The starting design is a nanobody, and its target is a phosphopantetheine attachment site protein from Flavobacteriaceae.

Target sequence: MKSEELSVKSHKLWSDVLSNEKINREEDFFDQGGTSLSLIELISKTKEHFSVSLKASDFEEGLSLEIYEGLILKSMNKEPQKVV

Starting design: QVQLQESGGGLVQAGGSLRLSCAASGTILSLVAVGWYRQAPGKERELVAGISSEGRTLYADSVKSRFTISRDNAKNTVYLQMNSLKPEDTAVYYCAAFDFGGGLREYWGQGTQVTVSS

A model of the two together, with the target as the first chain:
């Protein structure tokens, strides 16, 4: 997946989950209106849209859109189609 | 130590109802989101319903209007009321707690089998 394509998809997903059209790429998810429930929704939709299974422990260093995209790219660089 | 124990699963005929319980030890309900997940044979685990610490809820489209998540804070227990059950609801059901206020921890129960016969 190209960087531009990921940026567009992830921005839209975060906007939908947070109900906010303006997403700051460096601000933490919880500082932009995120809640525990919206994070569960984000993780679920990330699996749906990117086939990436994120865990709460993946966010120990923080959760900005920039960090989120890095996690997705890291997961995608591990051969995408070994799903059972 | 946070521990989650699911109960209430079993065999039920299509159209029937079951209520699952997830009893927790620790202070999960004051600070955490709780989700019910299910895993059918040969499928990945999926979110079925969630409830926030503030009581907001969400549901997967496949179970909307048939399932209801609720919480009893006095009993430190979360419920999943499952009505109008279908054979495709057959799965192992797990509860999970997500503590994002104190260190980004997630906790999972052992699961309870739900089998819906036609």
């Amino acid at each position: 997946m190209k960087s531009e394509e990921l940026s567009v998809k992830s921005h839209k997903l975060w906007s939908d989950v947070l109900s906010n059209e303006k997403i700051n790429r460096e601000e933490d998810f919880f500082d932009q209106g995120g809640t525990s429930l919206s994070l569960i929704e984000l993780i679920s939709k990330t699996k749906e849209h990117f086939s990436v299974s994120l865990k709460a422990s993946d966010f120990e260093e923080g959760l900005s859109l920039e960090i989120y995209e890095g996690l997705i790219l890291k997961s995608m660089n591990k051969e995408p189609q070994k799903v059972v | 130590q946070v521990q989650l124990q699911e109960s209430g699963g079993g065999l039920v005929q299509a159209g029937g109802s079951l209520r699952l319980s997830c009893a927790a030890s620790g202070t999960i309900l004051s600070l955490v989101a709780v989700g019910w997940y299910r895993q059918a044979p040969g499928k990945e685990r999926e979110l079925v319903a969630g409830i926030s610490s503030e009581g907001r809820t969400l549901y997967a489209d496949s179970v909307k209007s048939r399932f209801t998540i609720s919480r009893d804070n006095a009993k430190n227990t979360v419920y999943l009321q499952m009505n109008s059950l279908k054979p495709e609801d057959t799965a192992v059901y797990y509860c999970a707690a997500f503590d994002f206020g104190g260190g980004l921890r997630e906790y999972w129960g052992q699961g309870t089998q739900v089998t819906v016969s036609s």

Residues are numbered sequentially along each chain, not by an antibody scheme. All structures and outcomes here are unverified predictions, computed rather than measured.

The nanobody sits against the target helix running from Ser36 to Lys47. Binder Ala33 in CDR1 meets target Ser36 and Ile40, while Ser52 and Leu58 in CDR2 cover target Leu37. In CDR3, Phe98 rests on target Ile40, and Phe100 on target Ser36 and Leu39. Further along that loop, Leu104 reaches target Glu60, and Glu106 hydrogen-bonds to the backbone of target Ala56.

The framework contributes too: Leu47 lies against target Ile40 and Ser44, and target Lys47 forms a salt bridge with binder Glu44 and a hydrogen bond with the backbone of binder Arg45.

Each design mutates the best binder so far, the incumbent, and is compared with it.

## Design 1: position 51

How does Ile51 to Lys change affinity for the target?

Result: It probably lowers it.

Ile51, in CDR2, only grazes target Leu37, yet with lysine the model finds no reliable binding arrangement. This position usually faces into the nanobody, where a charge may unsettle the loop. The starting design stays.

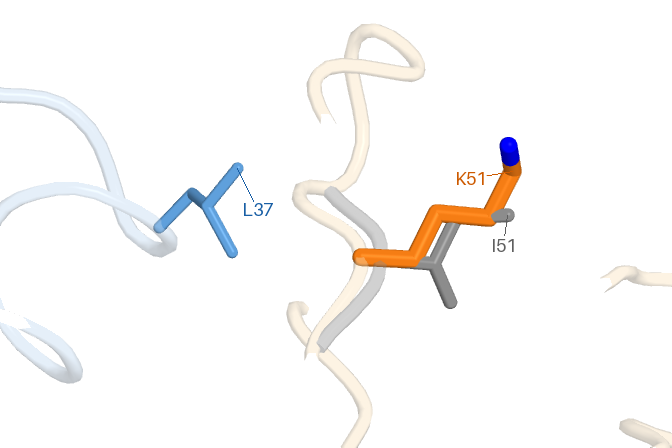
Ile51 to Lys, overlaid on the earlier pose near target Leu37, with the old side chain gray, the new one orange and target residues blue. The close-ups each come from a single predicted structure, whose polar contacts are dashed; the text follows the consensus of the predictions, so the two can differ.

## Design 2: positions 31 and 104

In which direction do Leu31 to Ser and Leu104 to Phe push binding?

Result: Upward, by prediction.

Position 31, in CDR1, makes no lasting contact in either form. In CDR3, Leu104 touches only target Glu60, whereas the broader phenylalanine also covers target Ala56 and Phe59. That is a plausible source of the gain, though this design cannot separate the two mutations. Both enter the incumbent.

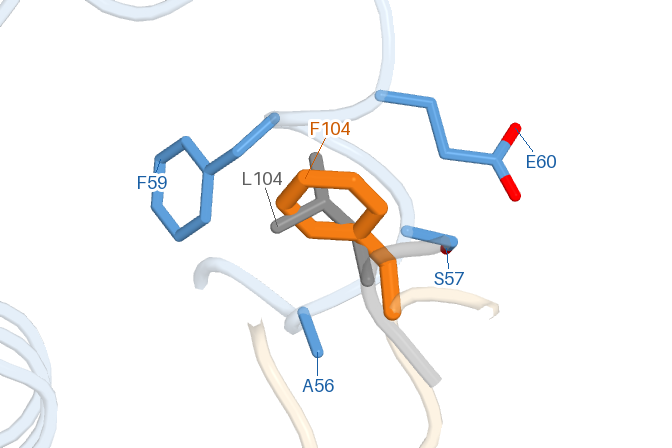
Leu104 to Phe beside target Ala56, Ser57, Phe59 and Glu60.

## Design 3: position 57

Would Thr57 to Pro compromise the binder's hold on the target?

Result: Yes, it likely would.

Thr57, in CDR2, brushes target Leu37, and proline keeps no consistent contact. Proline also restricts the backbone and removes an amide hydrogen, which may matter more than that faint touch. Threonine stays.

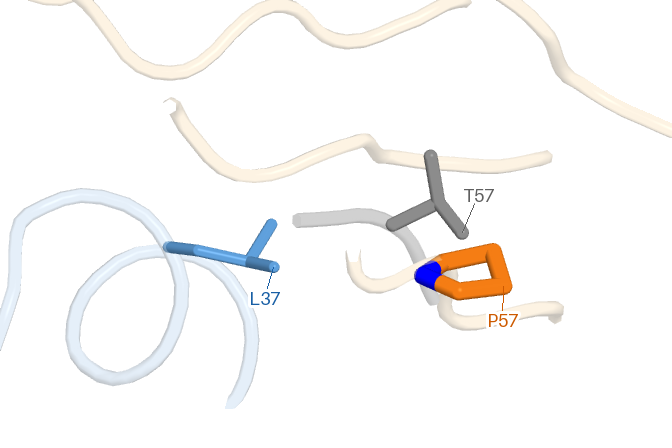
Thr57 to Pro near target Leu37.

## Design 4: position 56

Does Arg56 to Val disrupt the binder's association with the target?

Result: Yes, the modelled association weakens.

Arg56, in CDR2, skims target Thr35 and Leu37, while valine settles against Leu37. A closer hydrophobic contact would normally seem helpful, so the contacts do not explain the loss. Arginine stays.

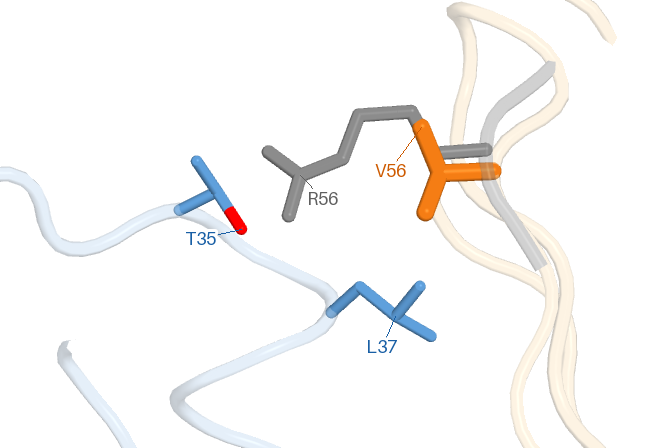
Arg56 to Val beside target Thr35 and Leu37.

## Design 5: position 52

Would Ser52 to Phe hurt how this binder sticks to the target?

Result: Yes, it is predicted to hurt badly.

Ser52 already lies against target Leu37, and with phenylalanine no convincing complex emerges. Although leucine generally suits an aromatic neighbor, there may be no room for a ring here. The mutation is dropped.

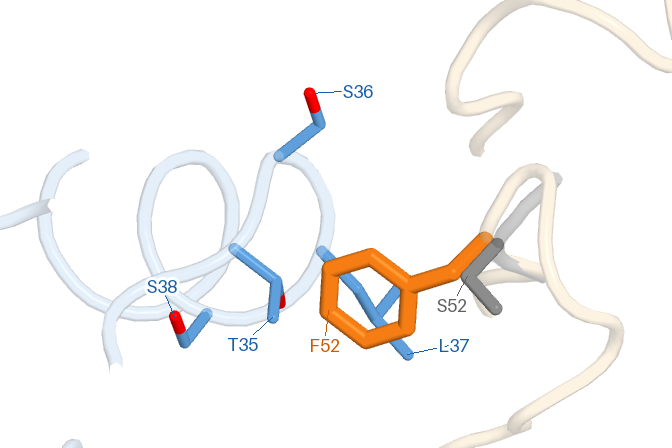
Ser52 to Phe, overlaid on the earlier pose near target Thr35, Ser36, Leu37 and Ser38.

## Design 6: positions 104 and 106

What do Phe104 to Thr and Glu106 to Leu do to binding?

Result: They severely erode predicted binding.

The model can no longer place the binder with confidence. Threonine is too small to replace the ring over target Ala56, Phe59 and Glu60, and leucine's side chain cannot hydrogen-bond to the Ala56 backbone. Either loss could be responsible, and neither mutation is kept.

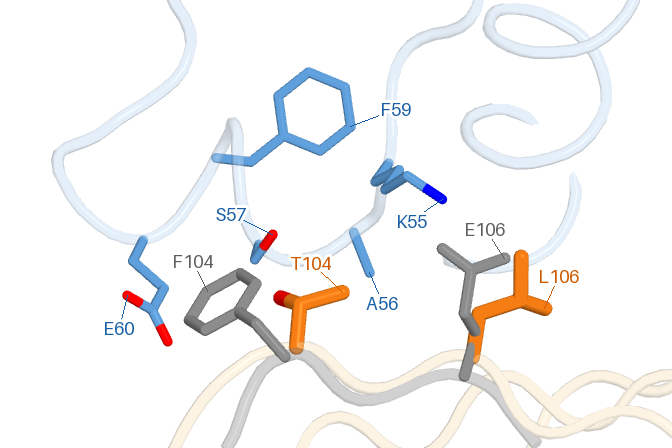
Phe104 to Thr and Glu106 to Leu, overlaid on the earlier pose near target Lys55, Ala56, Ser57, Phe59 and Glu60.

## Design 7: position 52

How does Ser52 to Asp change affinity for the target?

Result: It probably raises it a great deal.

Aspartate sits against target Leu37 just as serine does. Elsewhere, binder Phe100 trades contact with target Phe30 for Ile43. These contacts do not account for so large a gain, though a short polar side chain might fit the space while steadying CDR2. Asp52 joins the incumbent.

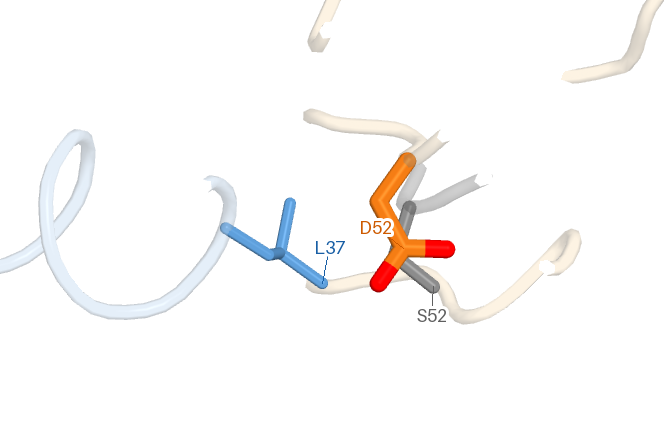
Ser52 to Asp beside target Leu37.

## Design 8: position 58

In which direction does Leu58 to Phe push binding?

Result: Downward, in the model.

The ring keeps leucine's contact with target Leu37 and adds Glu41. However, CDR3 loosens: Phe100 leaves target Ile43, Phe104 loses a backbone hydrogen bond to target Ser57, and Glu106 leaves target Lys55. Extra bulk in CDR2 may shift the whole binder. Leucine stays.

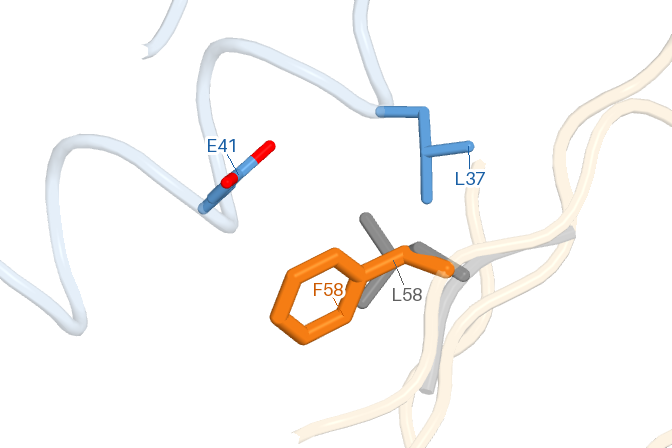
Leu58 to Phe beside target Leu37 and Glu41.

## Design 9: position 50

Would Gly50 to Gln compromise the binder's hold on the target?

Result: Yes, likely to a severe degree.

Gly50, in CDR2, just reaches target Leu37, and glutamine leaves the binding arrangement uncertain. Glycine's lack of a side chain may be what lets the target helix come so close. Glycine stays.

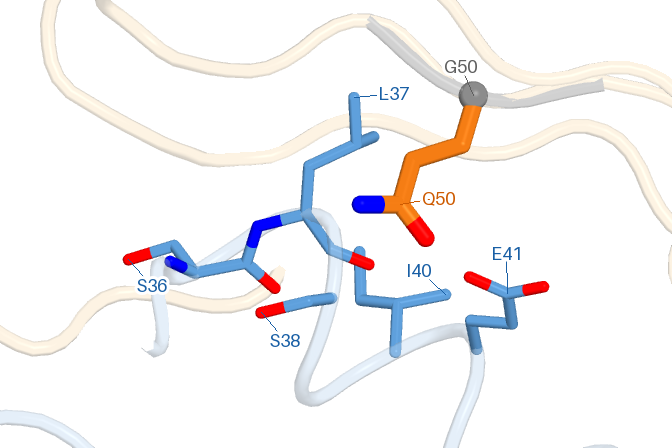
Gly50 to Gln, overlaid on the earlier pose near target Ser36, Leu37, Ser38, Ile40 and Glu41.

## Design 10: position 51

Does Ile51 to Lys disrupt association now that the incumbent carries Ser31, Asp52 and Phe104?

Result: Yes, association is predicted to weaken.

This time the complex holds together, with lysine grazing target Leu37 as isoleucine does, but binder Phe100 loses target Ile43. The cost therefore looks indirect. Isoleucine stays.

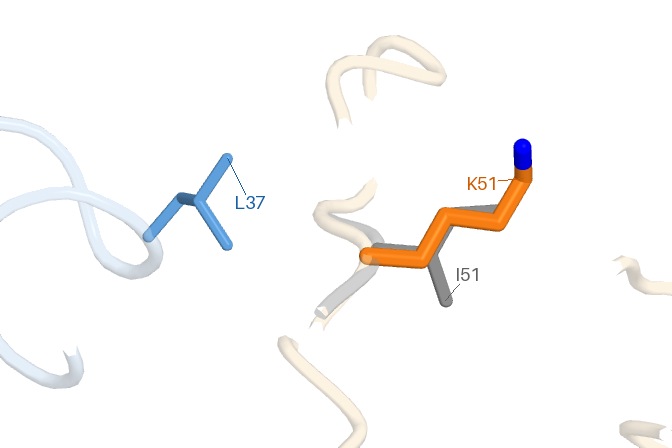
Ile51 to Lys near target Leu37.

## Design 11: position 106

Would Glu106 to Tyr hurt how this binder sticks to the target?

Result: Yes, it is expected to hurt greatly.

Glu106 lies against target Lys55 and hydrogen-bonds to the backbone of target Ala56. With tyrosine, no dependable complex forms. A flexible acid probably suits this spot, beside a positive charge, better than a bulky neutral ring. Glutamate stays.

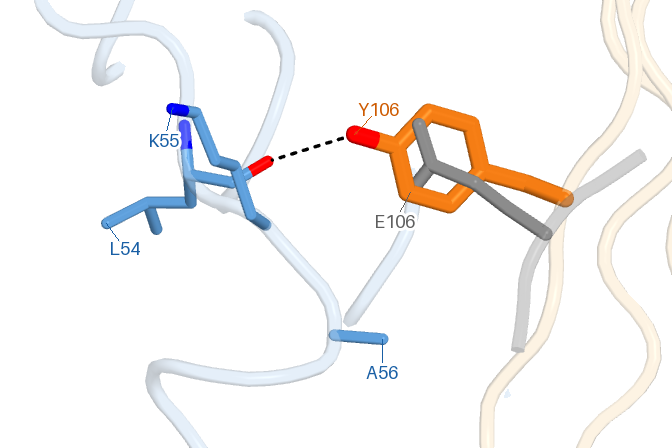
Glu106 to Tyr near target Leu54, Lys55 and Ala56.

## Design 12: position 57

What does Thr57 to Ile do to binding?

Result: It leaves predicted binding about as it is.

Both residues only brush target Leu37, and a new contact between binder Leu58 and target Glu41 brings no clear benefit. The hydroxyl seems dispensable, which suggests that proline's problem lies in the backbone. The incumbent keeps threonine.

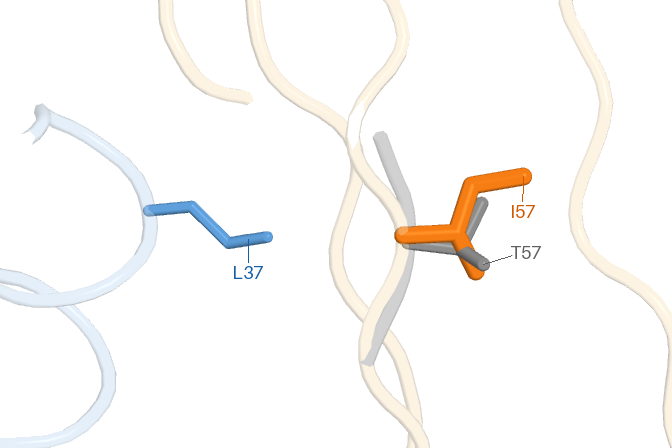
Thr57 to Ile near target Leu37.

## Design 13: position 33

How does Ala33 to Val change affinity for the target?

Result: It probably raises it.

Valine keeps alanine's contacts with target Ser36 and Ile40 and adds Leu37. Its two extra methyl groups appear to fill a small hydrophobic gap between CDR1 and the helix. Val33 is carried forward.

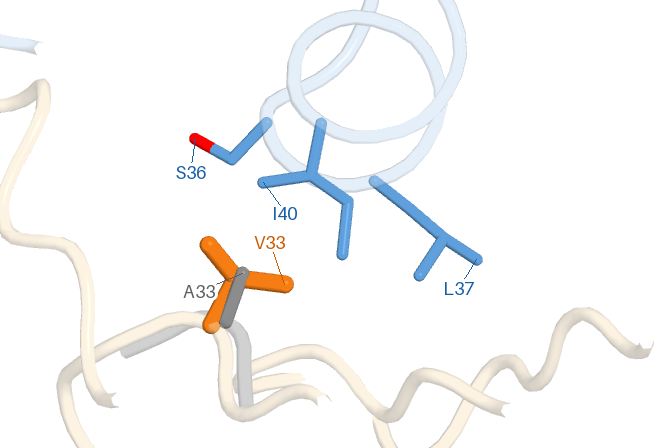
Ala33 to Val beside target Ser36, Leu37 and Ile40.

## Design 14: position 50

In which direction does Gly50 to His push binding?

Result: Sharply downward, by prediction.

Glycine now lightly touches target Leu37 and Ile40. Histidine, like glutamine, leaves the model without a trustworthy complex, supporting the idea that this space cannot take a sizeable side chain. Glycine stays.

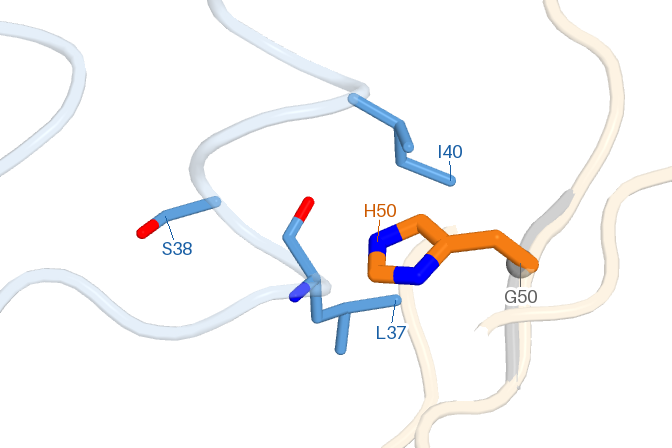
Gly50 to His, overlaid on the earlier pose near target Leu37, Ser38 and Ile40.

## Design 15: position 51

Would Ile51 to Gly compromise the binder's hold on the target?

Result: Unlikely; the hold probably stays about the same.

The faint contact with target Leu37 persists. Since the side chain can be removed at little cost, lysine's penalty probably comes from its charge or length rather than from losing isoleucine. The incumbent is unchanged.

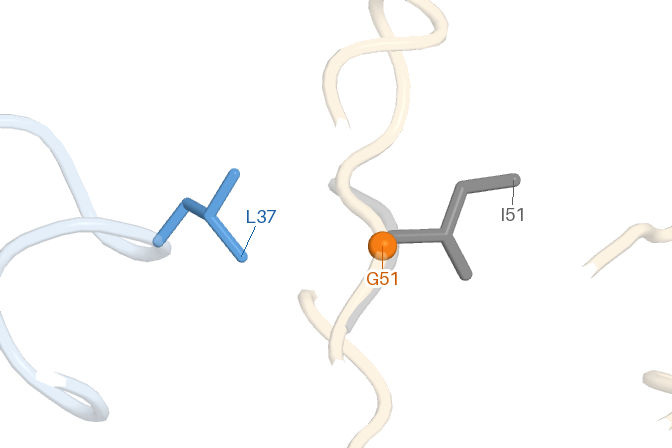
Ile51 to Gly near target Leu37.

## Design 16: position 105

Does Arg105 to Phe disrupt the binder's association with the target?

Result: No, modelled association is essentially unaffected.

Either residue scarcely reaches target Ala56, so this CDR3 side chain probably points away from the interface. The backbone of binder Arg45 regains its hydrogen bond to target Lys47, without evident benefit. Arginine stays.

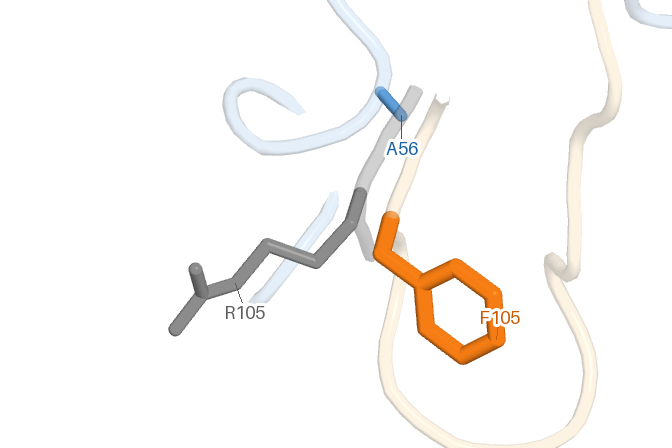
Arg105 to Phe near target Ala56.

## Design 17: position 104

Would Phe104 to Leu hurt how this binder sticks to the target?

Result: Yes, it is predicted to hurt a lot.

Phe104 rests on target Phe59 and Glu60 and shares a backbone-to-backbone hydrogen bond with target Ser57. Leucine touches Ala56 and Phe59 but loses Glu60 and that bond. This lone reversal supports crediting the ring in design 2, perhaps because it also positions the loop's backbone. Phenylalanine stays.

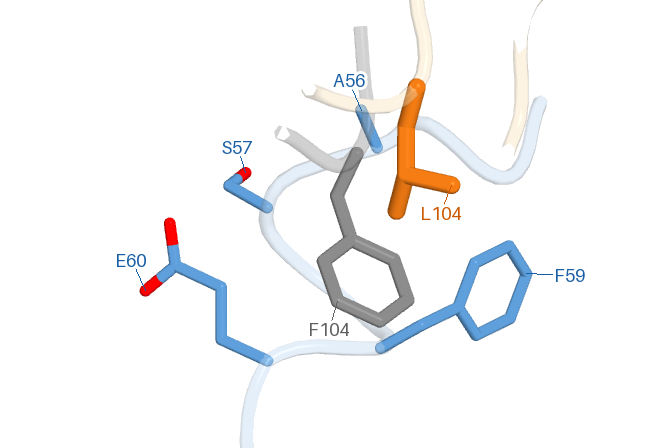
Phe104 to Leu beside target Ala56, Ser57, Phe59 and Glu60.

## Design 18: positions 52 and 100

What do Asp52 to Tyr and Phe100 to Met do to binding?

Result: They greatly erode predicted binding.

In the incumbent, Asp52 meets target Leu37, and Phe100 nestles among target Ser36, Leu39, Ile40 and Ala56. The variant has no reliable placement. Tyrosine may crowd position 52, as phenylalanine seems to, and methionine may fill the pocket less well, but their effects cannot be separated. Neither is kept.

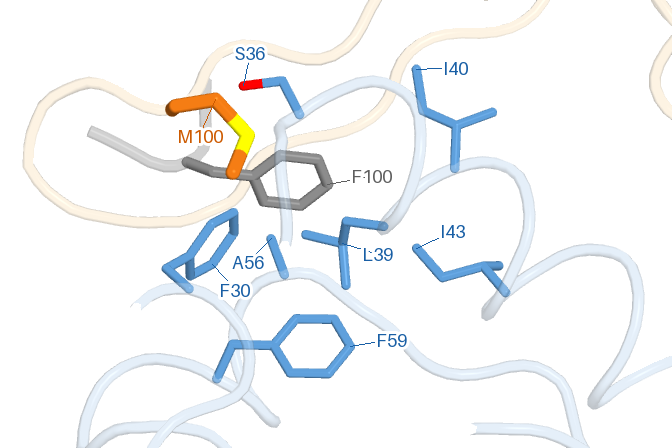
Phe100 to Met among target Phe30, Ser36, Leu39, Ile40, Ile43, Ala56 and Phe59.

## What this target wants

The best overall is design 13, carrying Leu31 to Ser, Ala33 to Val, Ser52 to Asp and Leu104 to Phe. It is predicted to bind far better than the start, with a confidently modelled interface.

Final design: QVQLQESGGGLVQAGGSLRLSCAASGTILSSVVVGWYRQAPGKERELVAGIDSEGRTLYADSVKSRFTISRDNAKNTVYLQMNSLKPEDTAVYYCAAFDFGGGFREYWGQGTQVTVSS

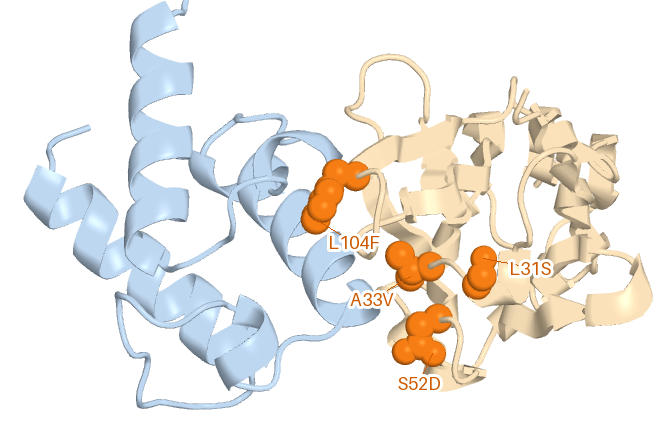
The whole final complex, with the target pale blue, the binder pale orange and side chains that differ from the start as orange spheres.

The predictions favor a close, mostly hydrophobic fit around target Leu37 and Ile40: valine at binder position 33, leucine at 58, glycine leaving room at 50, and a short aspartate at 52. Binder Leu47, Phe98 and Phe100 complete this surface, and Glu44 pairs with target Lys47, though none of these four is mutated on its own.

At the neighboring patch, the predictions favor an aromatic ring at binder position 104, against target Phe59 and Glu60, and glutamate at 106, bonded to the backbone of target Ala56.

They disfavor bulk at binder positions 50 and 52, smaller residues at 104 and tyrosine at 106. Lysine at 51, valine at 56, proline at 57 and phenylalanine at 58 carry smaller penalties. An added contact is not enough in itself: the modelled gains come where the CDR2 and CDR3 sides of the interface both stay seated.